Mutating a designed minibinder against UPF0102 protein A3D72_02225

The target was UPF0102 protein A3D72_02225 from Candidatus Uhrbacteria, and the binder was a minibinder of 63 residues.

Target sequence: MSTRELGNLGERIAEAYLARKGYLILARQWKSPLGEIDLVAEKDQQIVIIEVKTRWSDAFGHPEEAVNADKRKRLARLSELYLRSAGFIDRPCRIDVLGIRMDDVKRIARVRHYQDILANQPFS

Starting binder sequence: MELTPHERAIRALEEAGRGLSPEERREFERALRRYKRFVERGESDSEDADEAFLSAAFVVYAA

Computed backbone of the complex, before any changes:
């Protein structure tokens, strides 16, 4: 299975998982000149931008560890662009990571959901 | 009729699983039946319920 095929499978699994958890899926593979958002959803009146990280179960690292400072900045810019283009500029928004680890031998997938990875502490 | 997110997820997986091989169907139905029991008990957010759901989804979408 190619890297692209693995990612697509992970995104299908992520979508099904989120829908089961009560998320309303608003967009899939949303494209812009600045890049692509894997999934956009809504939960409890909040827009949720979701980065899906898919790996085989024996790969090193956690999905959260793979989202470096540059990627975090790019996701922040993409989320702002999405909110403006969709008319959600005043909506609360967060960015989540879904880590999907798949085991083809056991034919299972496991999910770790890291919510609000860009949470800022405001200066008081 | 209002379906819960869990009931809608079950129906979506059942629809997606129509083309499964006999072996894949046995795997899928076993995992889905496990998940349905968690939903019936009100335990659909447990780690074990997640595993059952994801196993069924893996069979369907990897097929």
């Amino acid at each position: 299975m190619s890297t692209r095929e693995l990612g697509n499978l992970g995104e299908r699994i992520a979508e099904a998982y989120l829908a089961r958890k009560g998320y309303l899926i608003l967009a899939r593979q949303w494209k812009s000149p600045l890049g692509e958002i894997d999934l956009v959803a809504e939960k409890d009146q909040q827009i949720v931008i979701i980065e899906v990280k898919t790996r085989w179960s024996d790969a090193f690292g956690h999905p959260e560890e793979a989202v470096n400072a540059d990627k975090r900045k790019r996701l922040a810019r993409l989320s702002e662009l999405y909110l403006r283009s969709a008319g959600f500029i005043d909506r609360p928004c967060r960015i989540d990571v879904l880590g999907i680890r798949m085991d083809d031998v056991k034919r299972i997938a496991r999910v770790r959901h890291y919510q609000d990875i860009l949470a800022n502490q405001p200066f008081s | 009729m209002e379906l819960t997110p869990h009931e809608r997820a079950i129906r979506a997986l059942e629809e997606a699983g129509r083309g499964l091989s006999p072996e894949e169907r046995r795997e899928f139905e076993r995992a889905l039946r496990r998940y349905k029991r968690f939903v019936e008990r009100g335990e659909s957010d447990s780690e074990d319920a997640d595993e059952a759901f994801l196993s069924a989804a893996f069979v369907v979408y990897a097929a």

The structures and the effects on binding described here were all computed by a prediction model; they are reasonable estimates, and none was measured.

Mutant 1. The first mutation, made in the starting design as the reference, was Glu27 to Asp, in the binder's helix 2. Predicted affinity was higher, and the mutant became the new reference. Glu27 had lain against the target's Arg107 and formed a salt bridge with it. The shorter Asp27 kept the negative charge but only just reached Arg107. Elsewhere, the binder's Asp50, Glu51 and Leu54 gained contacts with the target's Val111, Arg110 and Ile13. The local contacts alone did not explain the gain, since the salt bridge was lost from the model.

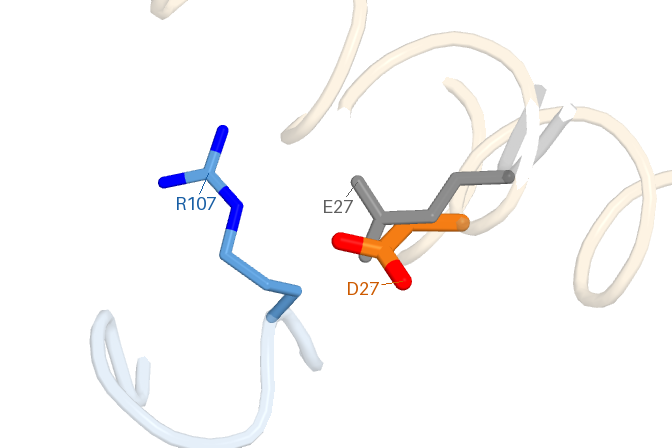
Binder mutation Glu27 to Asp beside the target's Arg107, with the old side chain in gray, the new one in orange and the target residue in blue. Dashes in these pictures mark polar contacts in a single prediction; a bond that most other predictions lack is treated as absent in the text.

Mutant 2. Asp45 to Met changed a residue in the binder's loop before helix 3. The mutant ranked lower in the predictions, and the reference stayed as it was. Asp45 had formed a salt bridge with the target's Lys21. Met45 still touched Lys21, but it carried no charge to pair with the lysine, which probably accounts for the drop. The binder's Asp50 also lost its contact with the target's Val111.

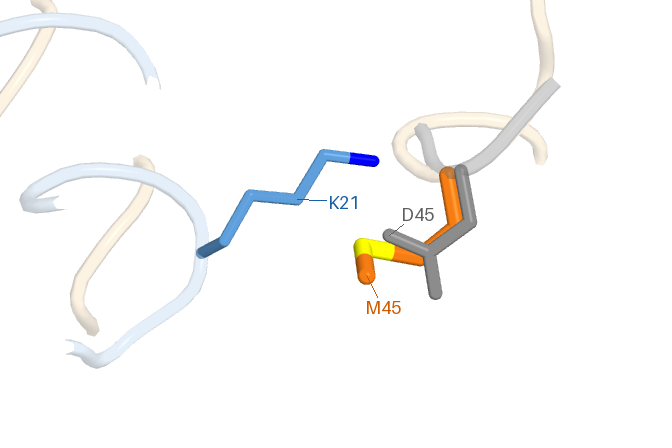
Binder mutation Asp45 to Met, shown with the target's Lys21.

Mutant 3. Phe53 to Ala removed a large aromatic side chain from the binder's helix 3. Predicted affinity was about the same, so the reference was kept. Phe53 had rested on the target's Ala16 and Arg20, whereas Ala53 touched only Arg20. Hydrogen bonds to Arg20 from the binder's Tyr35 and from the backbone of Ser44 also disappeared, as did Asp50's salt bridge with Arg20. Asp27 gained contact with Arg107. With so many losses, the contacts did not explain why the ranking held.

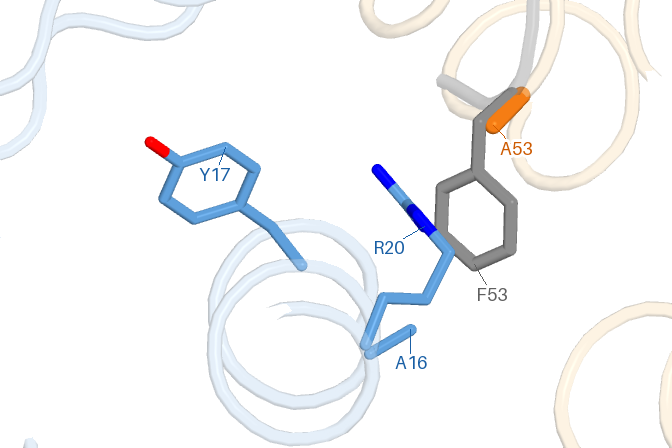
Binder mutation Phe53 to Ala, shown with the target's Ala16, Tyr17 and Arg20.

Mutant 4. The next mutation was Ser55 to Leu, in the binder's helix 3. It ranked lower than the reference, which was retained. Ser55 had touched the target's Ile108, and its side chain had hydrogen-bonded to the backbone of Ala109. Leu55 lay against Arg107 instead. Its greasy side chain could not form that hydrogen bond, a likely reason for the lower rank. Contacts made by the binder's Asp50, Glu51 and Leu54 with the target's Val111, Arg110 and Ile13 were lost too.

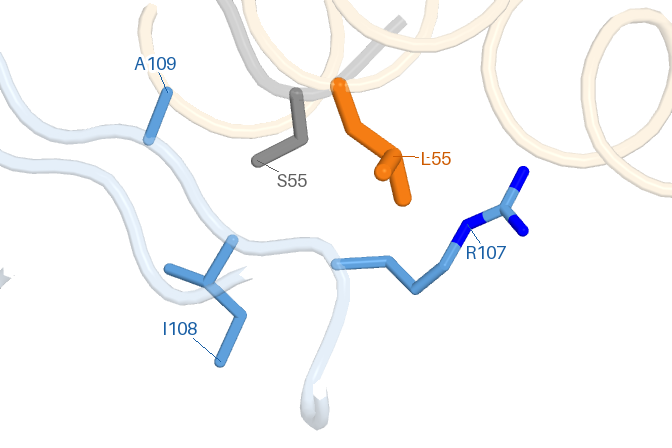
Binder mutation Ser55 to Leu, shown with the target's Arg107, Ile108 and Ala109.

Mutant 5. Phe58 to Asn replaced an aromatic residue of helix 3 with a small polar one. Predicted affinity was far lower, and the reference did not change. Phe58 had touched seven target residues: Leu9, Ile13, Met102, Asp103, Asp104, Arg107 and Ile108. Asn58 kept only Met102. The likely cause was the loss of a large hydrophobic surface from a largely nonpolar part of the target. Ser55's hydrogen bond to the backbone of Ala109 was also lost, along with contacts from Asp50 and Glu51.

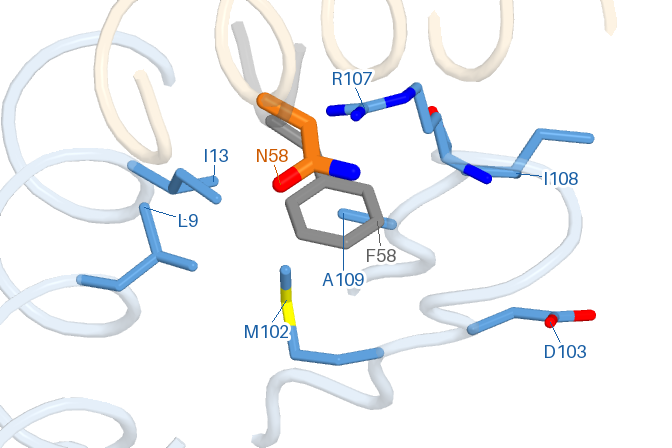
Binder mutation Phe58 to Asn, shown with target residues including Leu9, Ile13, Met102 and Ile108.

Mutant 6. Leu54 to Val trimmed a hydrophobic side chain in helix 3. The mutant ranked higher and became the new reference, now carrying Asp27 and Val54. Both side chains touched the same target residues: Ile13, Tyr17, Ala109, Arg110 and Val111. Val is slightly smaller and equally nonpolar, so a better fit in the same space is a plausible reason. Nearby, the binder's Asp27 gained contact with Arg107, Ala57 with Ile13, and Phe58 with Trp56.

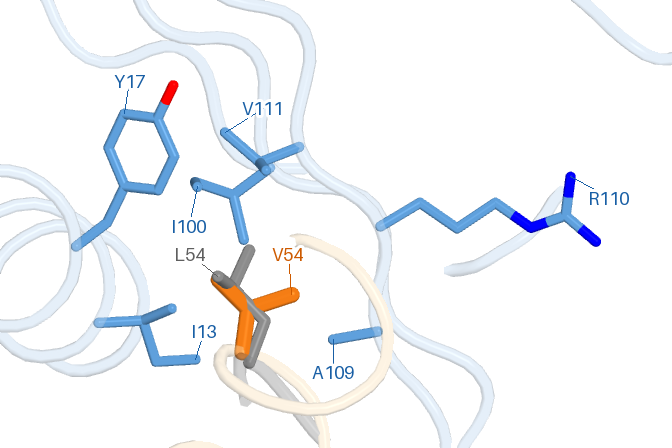
Binder mutation Leu54 to Val, shown with target residues including Ile13, Tyr17, Ala109 and Val111.

Mutant 7. Tyr61 to Phe removed a hydroxyl group near the end of the binder's helix 3. Predicted affinity was essentially unchanged, and the reference stayed in place. Tyr61 had touched the target's Arg12; Phe61 touched Arg12, Ile13 and Ala16. The aromatic ring was kept and the hydroxyl had no modelled hydrogen bond to the target, which may be why little changed. The extra contacts brought no predicted benefit.

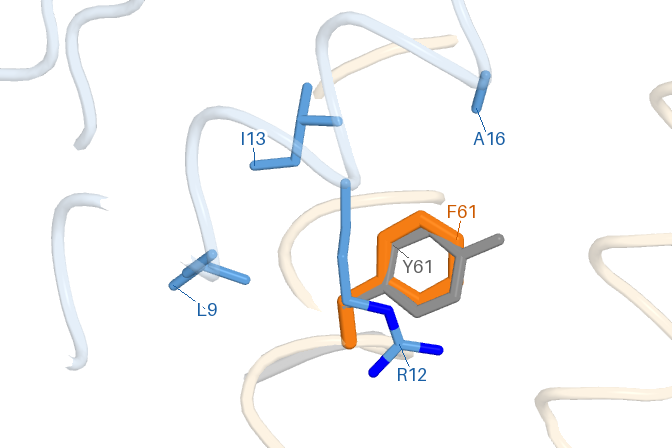
Binder mutation Tyr61 to Phe, shown with the target's Leu9, Arg12, Ile13 and Ala16.

Mutant 8. Three mutations came together: Asp27 to Glu, Val54 to Leu and Tyr61 to Phe. Predicted affinity was far lower, and the reference was kept. The first two restored the starting residues. Glu27 regained its salt bridge with the target's Arg107, while Leu54 lost contact with Ile13. Phe61 again reached Ile13 and Ala16 as well as Arg12. Contacts from the binder's Asp50, Glu51 and Phe53 to Val111, Arg110 and Tyr17 disappeared. Tyr61 to Phe had made little difference alone, so the fall probably came from the two reversals, though their shares could not be separated.

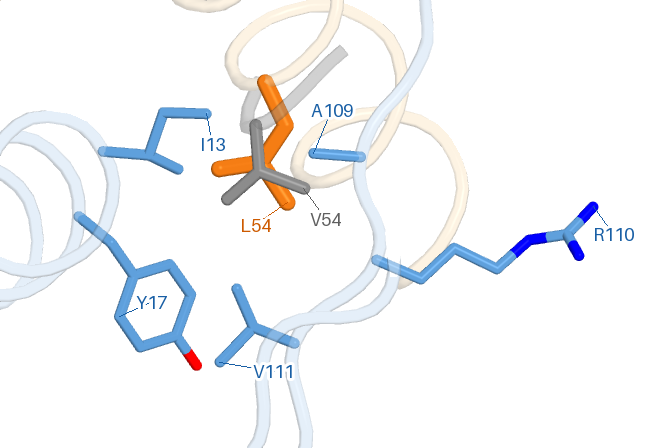
Binder mutation Val54 to Leu, shown with the target's Ile13, Tyr17, Ala109, Arg110 and Val111.

Mutant 9. Glu51 to Thr shortened an acidic side chain in helix 3. The two designs ranked about level, and the reference was not replaced. Glu51 had touched the target's Arg110, but no salt bridge was modelled between them. Thr51 made only marginal contact with Ile108, Ala109 and Arg110. The acidic charge apparently contributed little here.

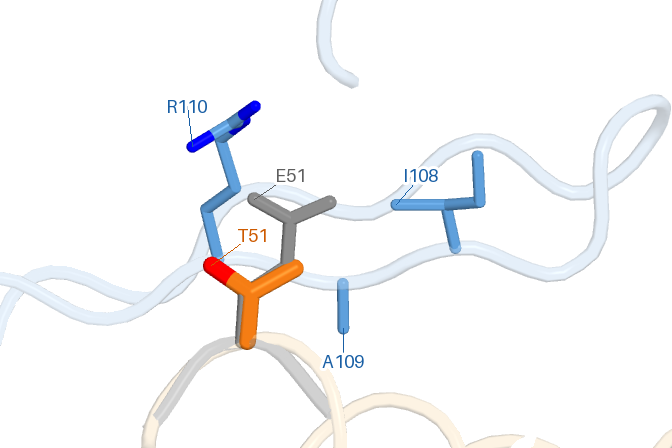
Binder mutation Glu51 to Thr, shown with the target's Ile108, Ala109 and Arg110.

Mutant 10. Asp50 to Trp put a bulky aromatic residue at the start of the binder's helix 3. It ranked far lower, so the reference stood. Asp50 had formed salt bridges with the target's Arg20 and Lys21 and had touched Tyr17 and Val111. For Trp50 the model gave no reliable placement, so its new contacts could not be read. Losing a negative charge beside two positive residues was a likely cause, with the added bulk perhaps contributing.

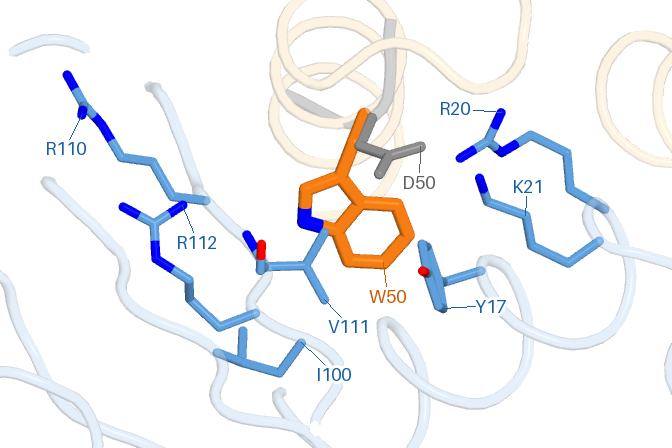
Binder mutation Asp50 to Trp, laid onto the earlier design's pose, with target residues including Tyr17, Arg20, Lys21 and Val111.

Mutant 11. Ser55 to Leu was tried again, this time beside Val54 in the updated reference. Predicted affinity was lower once more, and the reference remained. As before, Leu55 lay against the target's Arg107 and gave up Ser55's contact with Ile108 and its hydrogen bond to the backbone of Ala109. Val54 lost Tyr17 and Arg110, and Phe58 lost Asp103, while Glu51 gained Ala109 and Tyr61 gained Ile13. The missing hydrogen bond again offered a simple explanation.

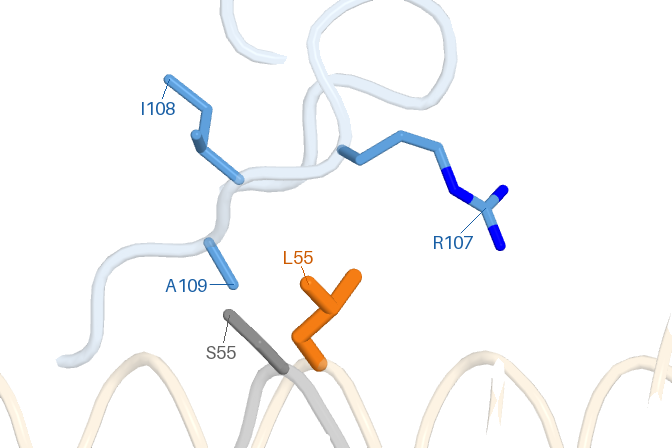
Binder mutation Ser55 to Leu beside Val54, shown with the target's Arg107, Ile108 and Ala109.

Mutant 12. Ser55 to Ala tested a small nonpolar residue at the same position. The mutant ranked lower, leaving the reference unchanged. Ala55 was only marginally near the target's Arg107, and the hydrogen bond to the backbone of Ala109 was gone. Ala is no bulkier than Ser, so size alone was an unlikely culprit; the loss of the polar group fitted both this mutant and the Leu versions. Asp50 and Val54 lost some contacts as well.

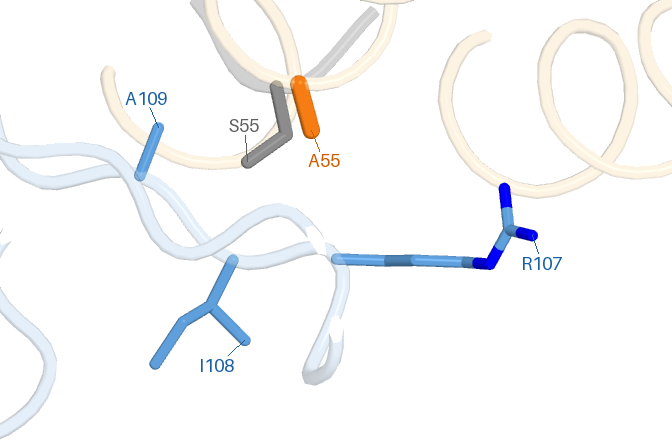
Binder mutation Ser55 to Ala, shown with the target's Arg107, Ile108 and Ala109.

Mutant 13. Val54 to Tyr introduced a large aromatic residue in helix 3. Predicted affinity was lower, and the reference was retained. Val54 had touched the target's Ile13, Tyr17, Ala109, Arg110 and Val111. Tyr54 gained Ile108 but lost Ile13 and Arg110. The binder's Asp50 lost its salt bridge with Lys21 and its contact with Tyr17, and Asp27 lost contact with Arg107. Tyr was probably too large for the space that Val filled.

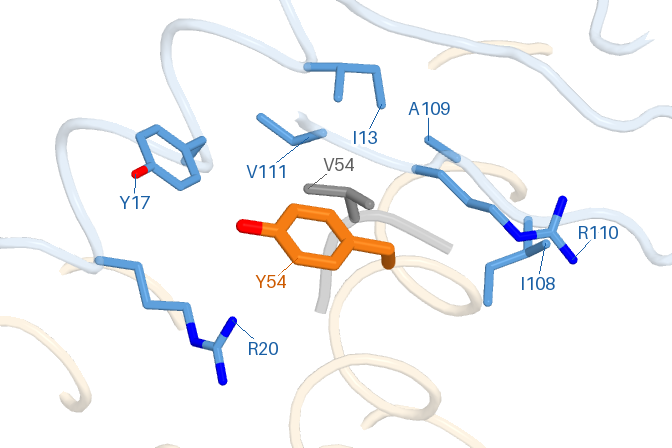
Binder mutation Val54 to Tyr, shown with target residues including Ile13, Tyr17, Ala109 and Val111.

Mutant 14. This mutant combined His6 to Phe in helix 1 with Phe58 to Ile and Ala62 to Leu in helix 3. It ranked far lower, and the reference was kept. Residue 6 came only marginally near the target's Arg20 before and after, and residue 62 touched Leu9 in both designs. Ile58 kept Ile13, Met102, Arg107, Ile108 and Ala109 but lost Phe58's contacts with Leu9, Trp56, Asp103 and Asp104. Replacing the aromatic ring was a plausible contributor, but the three effects were not isolated.

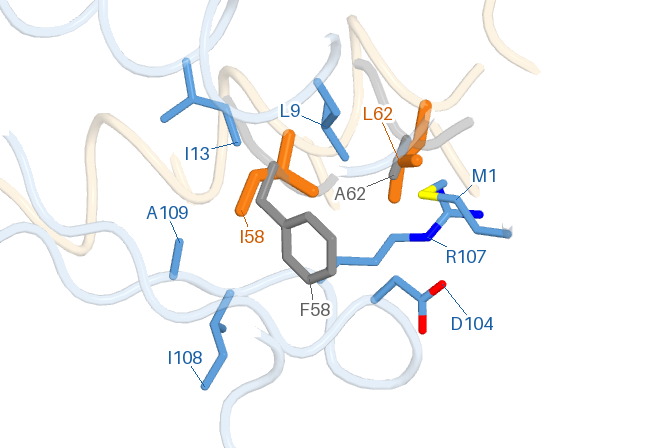
Binder mutations Phe58 to Ile and Ala62 to Leu, shown with target residues including Leu9, Ile13, Ile108 and Ala109.

Mutant 15. Three mutations in helix 3 were combined: Glu47 to Pro, Ser55 to Thr and Val59 to Leu. Predicted affinity was higher, and all three were carried into the new reference. Residue 47 had no steady contact with the target in either design. Thr55 kept both the contact with the target's Ile108 and the side-chain hydrogen bond to the backbone of Ala109. Leu59 lay against Arg107, which Val59 had scarcely reached. The larger side chain at 59 may have helped, but the gain belonged to the group.

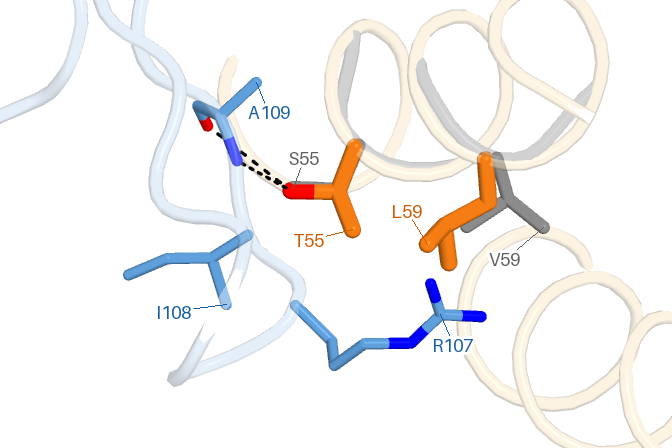
Binder mutations Ser55 to Thr and Val59 to Leu, shown with the target's Arg107, Ile108 and Ala109.

Mutant 16. Tyr61 to Phe was repeated in this new reference. The ranking was again about the same, and the reference did not change. Phe61 touched the target's Arg12, Ile13 and Ala16, where Tyr61 had touched Arg12 alone. The result matched the earlier one: either aromatic residue seemed to serve.

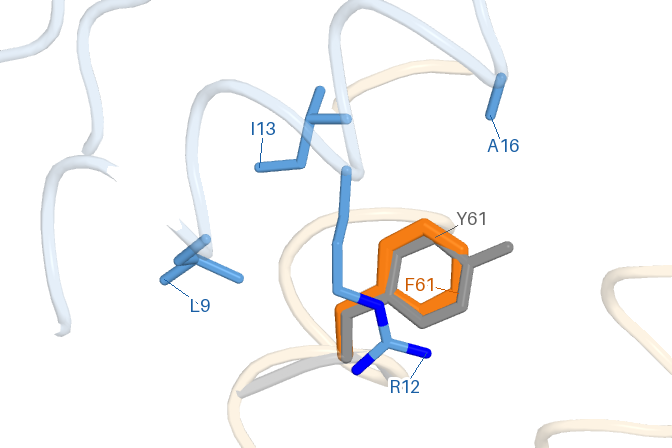
Binder mutation Tyr61 to Phe in the updated reference, shown with the target's Leu9, Arg12, Ile13 and Ala16.

Mutant 17. Ser44 to Gly removed a side chain from the binder's loop before helix 3. It made no real difference to predicted affinity, so the reference was kept. The backbone of residue 44 hydrogen-bonded to the target's Arg20 in both designs. That bond did not need the serine side chain, which probably explains the tolerance. Tyr35 lost its hydrogen bond to Arg20.

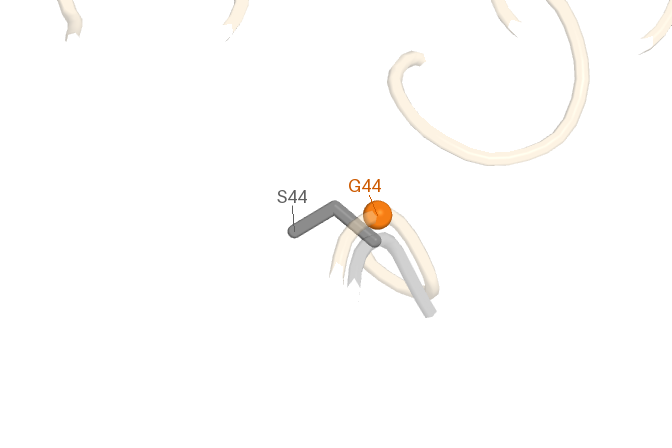
Binder mutation Ser44 to Gly, with no target residue close enough to be drawn.

Mutant 18. Glu51 to Leu, Val54 to Trp and Thr55 to Leu were made together in helix 3. Predicted affinity was far lower, and the reference stayed. None of the three new side chains was placed reliably, so their contacts could not be compared with the old ones. The changes put a bulky residue at 54 and removed the hydrogen-bonding group at 55. Either could have hurt, but this mutant could not say which did.

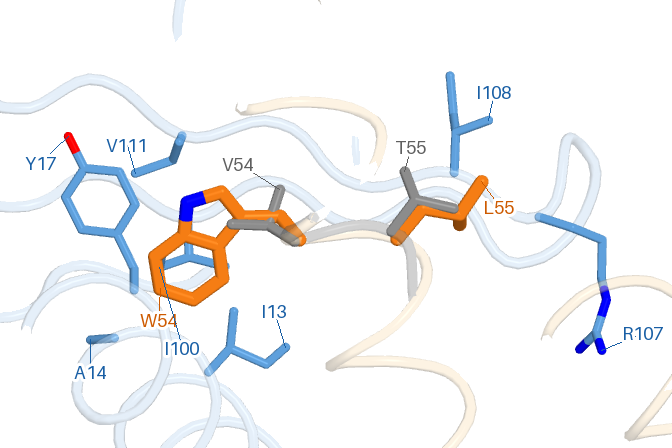
Binder mutations Val54 to Trp and Thr55 to Leu, laid onto the earlier design's pose, with target residues including Ile13, Tyr17, Ile108 and Val111.

Mutant 19. Glu51 to Leu was then made alone. It ranked about equal to the reference, which was kept. Leu51 touched the target's Arg110 just as Glu51 had, although Val54 lost contact with Ile13. With Thr51 tolerated earlier, a charge at this position seemed unnecessary. The large fall of the preceding triple mutant therefore probably lay with Trp54, Leu55 or the combination.

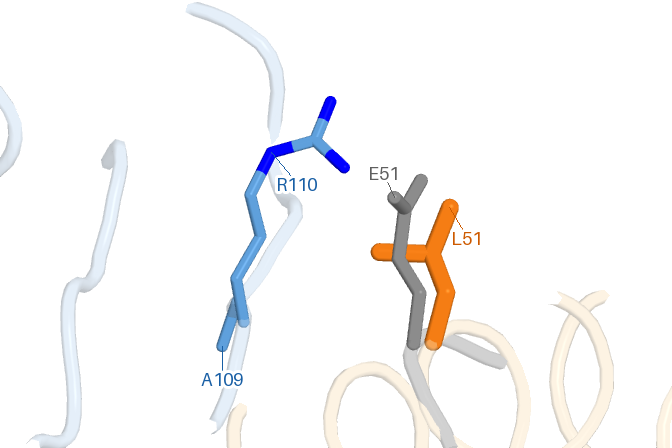
Binder mutation Glu51 to Leu, shown with the target's Ala109 and Arg110.

The best design overall was therefore mutant 15, which differed from the start by Asp27, Pro47, Val54, Thr55 and Leu59. Its predicted affinity was far higher than that of the starting design.

Final binder sequence: MELTPHERAIRALEEAGRGLSPEERRDFERALRRYKRFVERGESDSPDADEAFVTAAFLVYAA

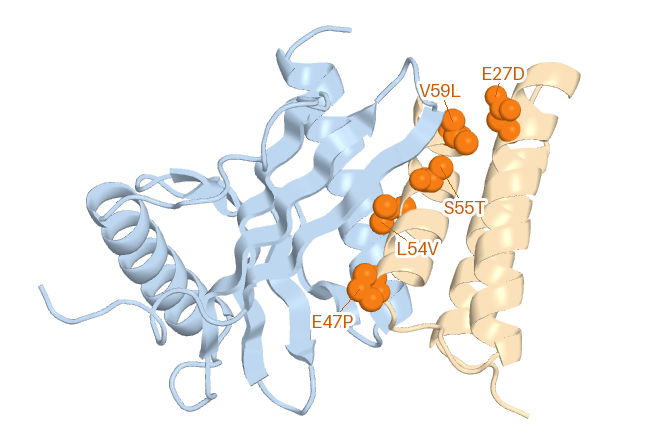
The whole final complex, with the target in pale blue, the binder in pale orange and the side chains that differ from the start as orange spheres.

What this target wanted from a binder

The predictions favored a binder whose helix 3 carried most of the interface. At position 58 they favored Phe, which covered target residues including Leu9, Ile13, Trp56, Met102 and Ile108. Asn there was far worse, and Ile appeared only in a triple mutant that also fell far. At position 54, beside Ile13, Tyr17 and Val111, a compact nonpolar residue suited best: Val ranked above Leu and Tyr, while Trp was seen only in a failing group.

Position 55 called for a small side chain able to hydrogen-bond to the backbone of Ala109. Ser and Thr both did so, whereas Ala and Leu ranked lower. Thr was never tested alone against Ser.

Acidic residues suited the positive patch formed by the target's Arg20 and Lys21. Replacing Asp45 with Met lowered the ranking, and replacing Asp50 with Trp lowered it greatly. Near Arg107, Asp27 ranked above Glu27, for reasons the contacts left unclear. Leu59 and Pro47 arrived together with Thr55, so their separate value remained unknown.

Other positions were more forgiving. Phe53 to Ala, Glu51 to Thr or Leu, Tyr61 to Phe and Ser44 to Gly all left predicted affinity about the same, which made these sites candidates for changes serving other purposes. Phe61 also showed that added contacts need not raise a ranking. On these predictions, the changes to avoid were losing the aromatic ring at 58, adding bulk at 54, removing the hydrogen-bonding group at 55, and giving up the acidic residues at 45 and 50.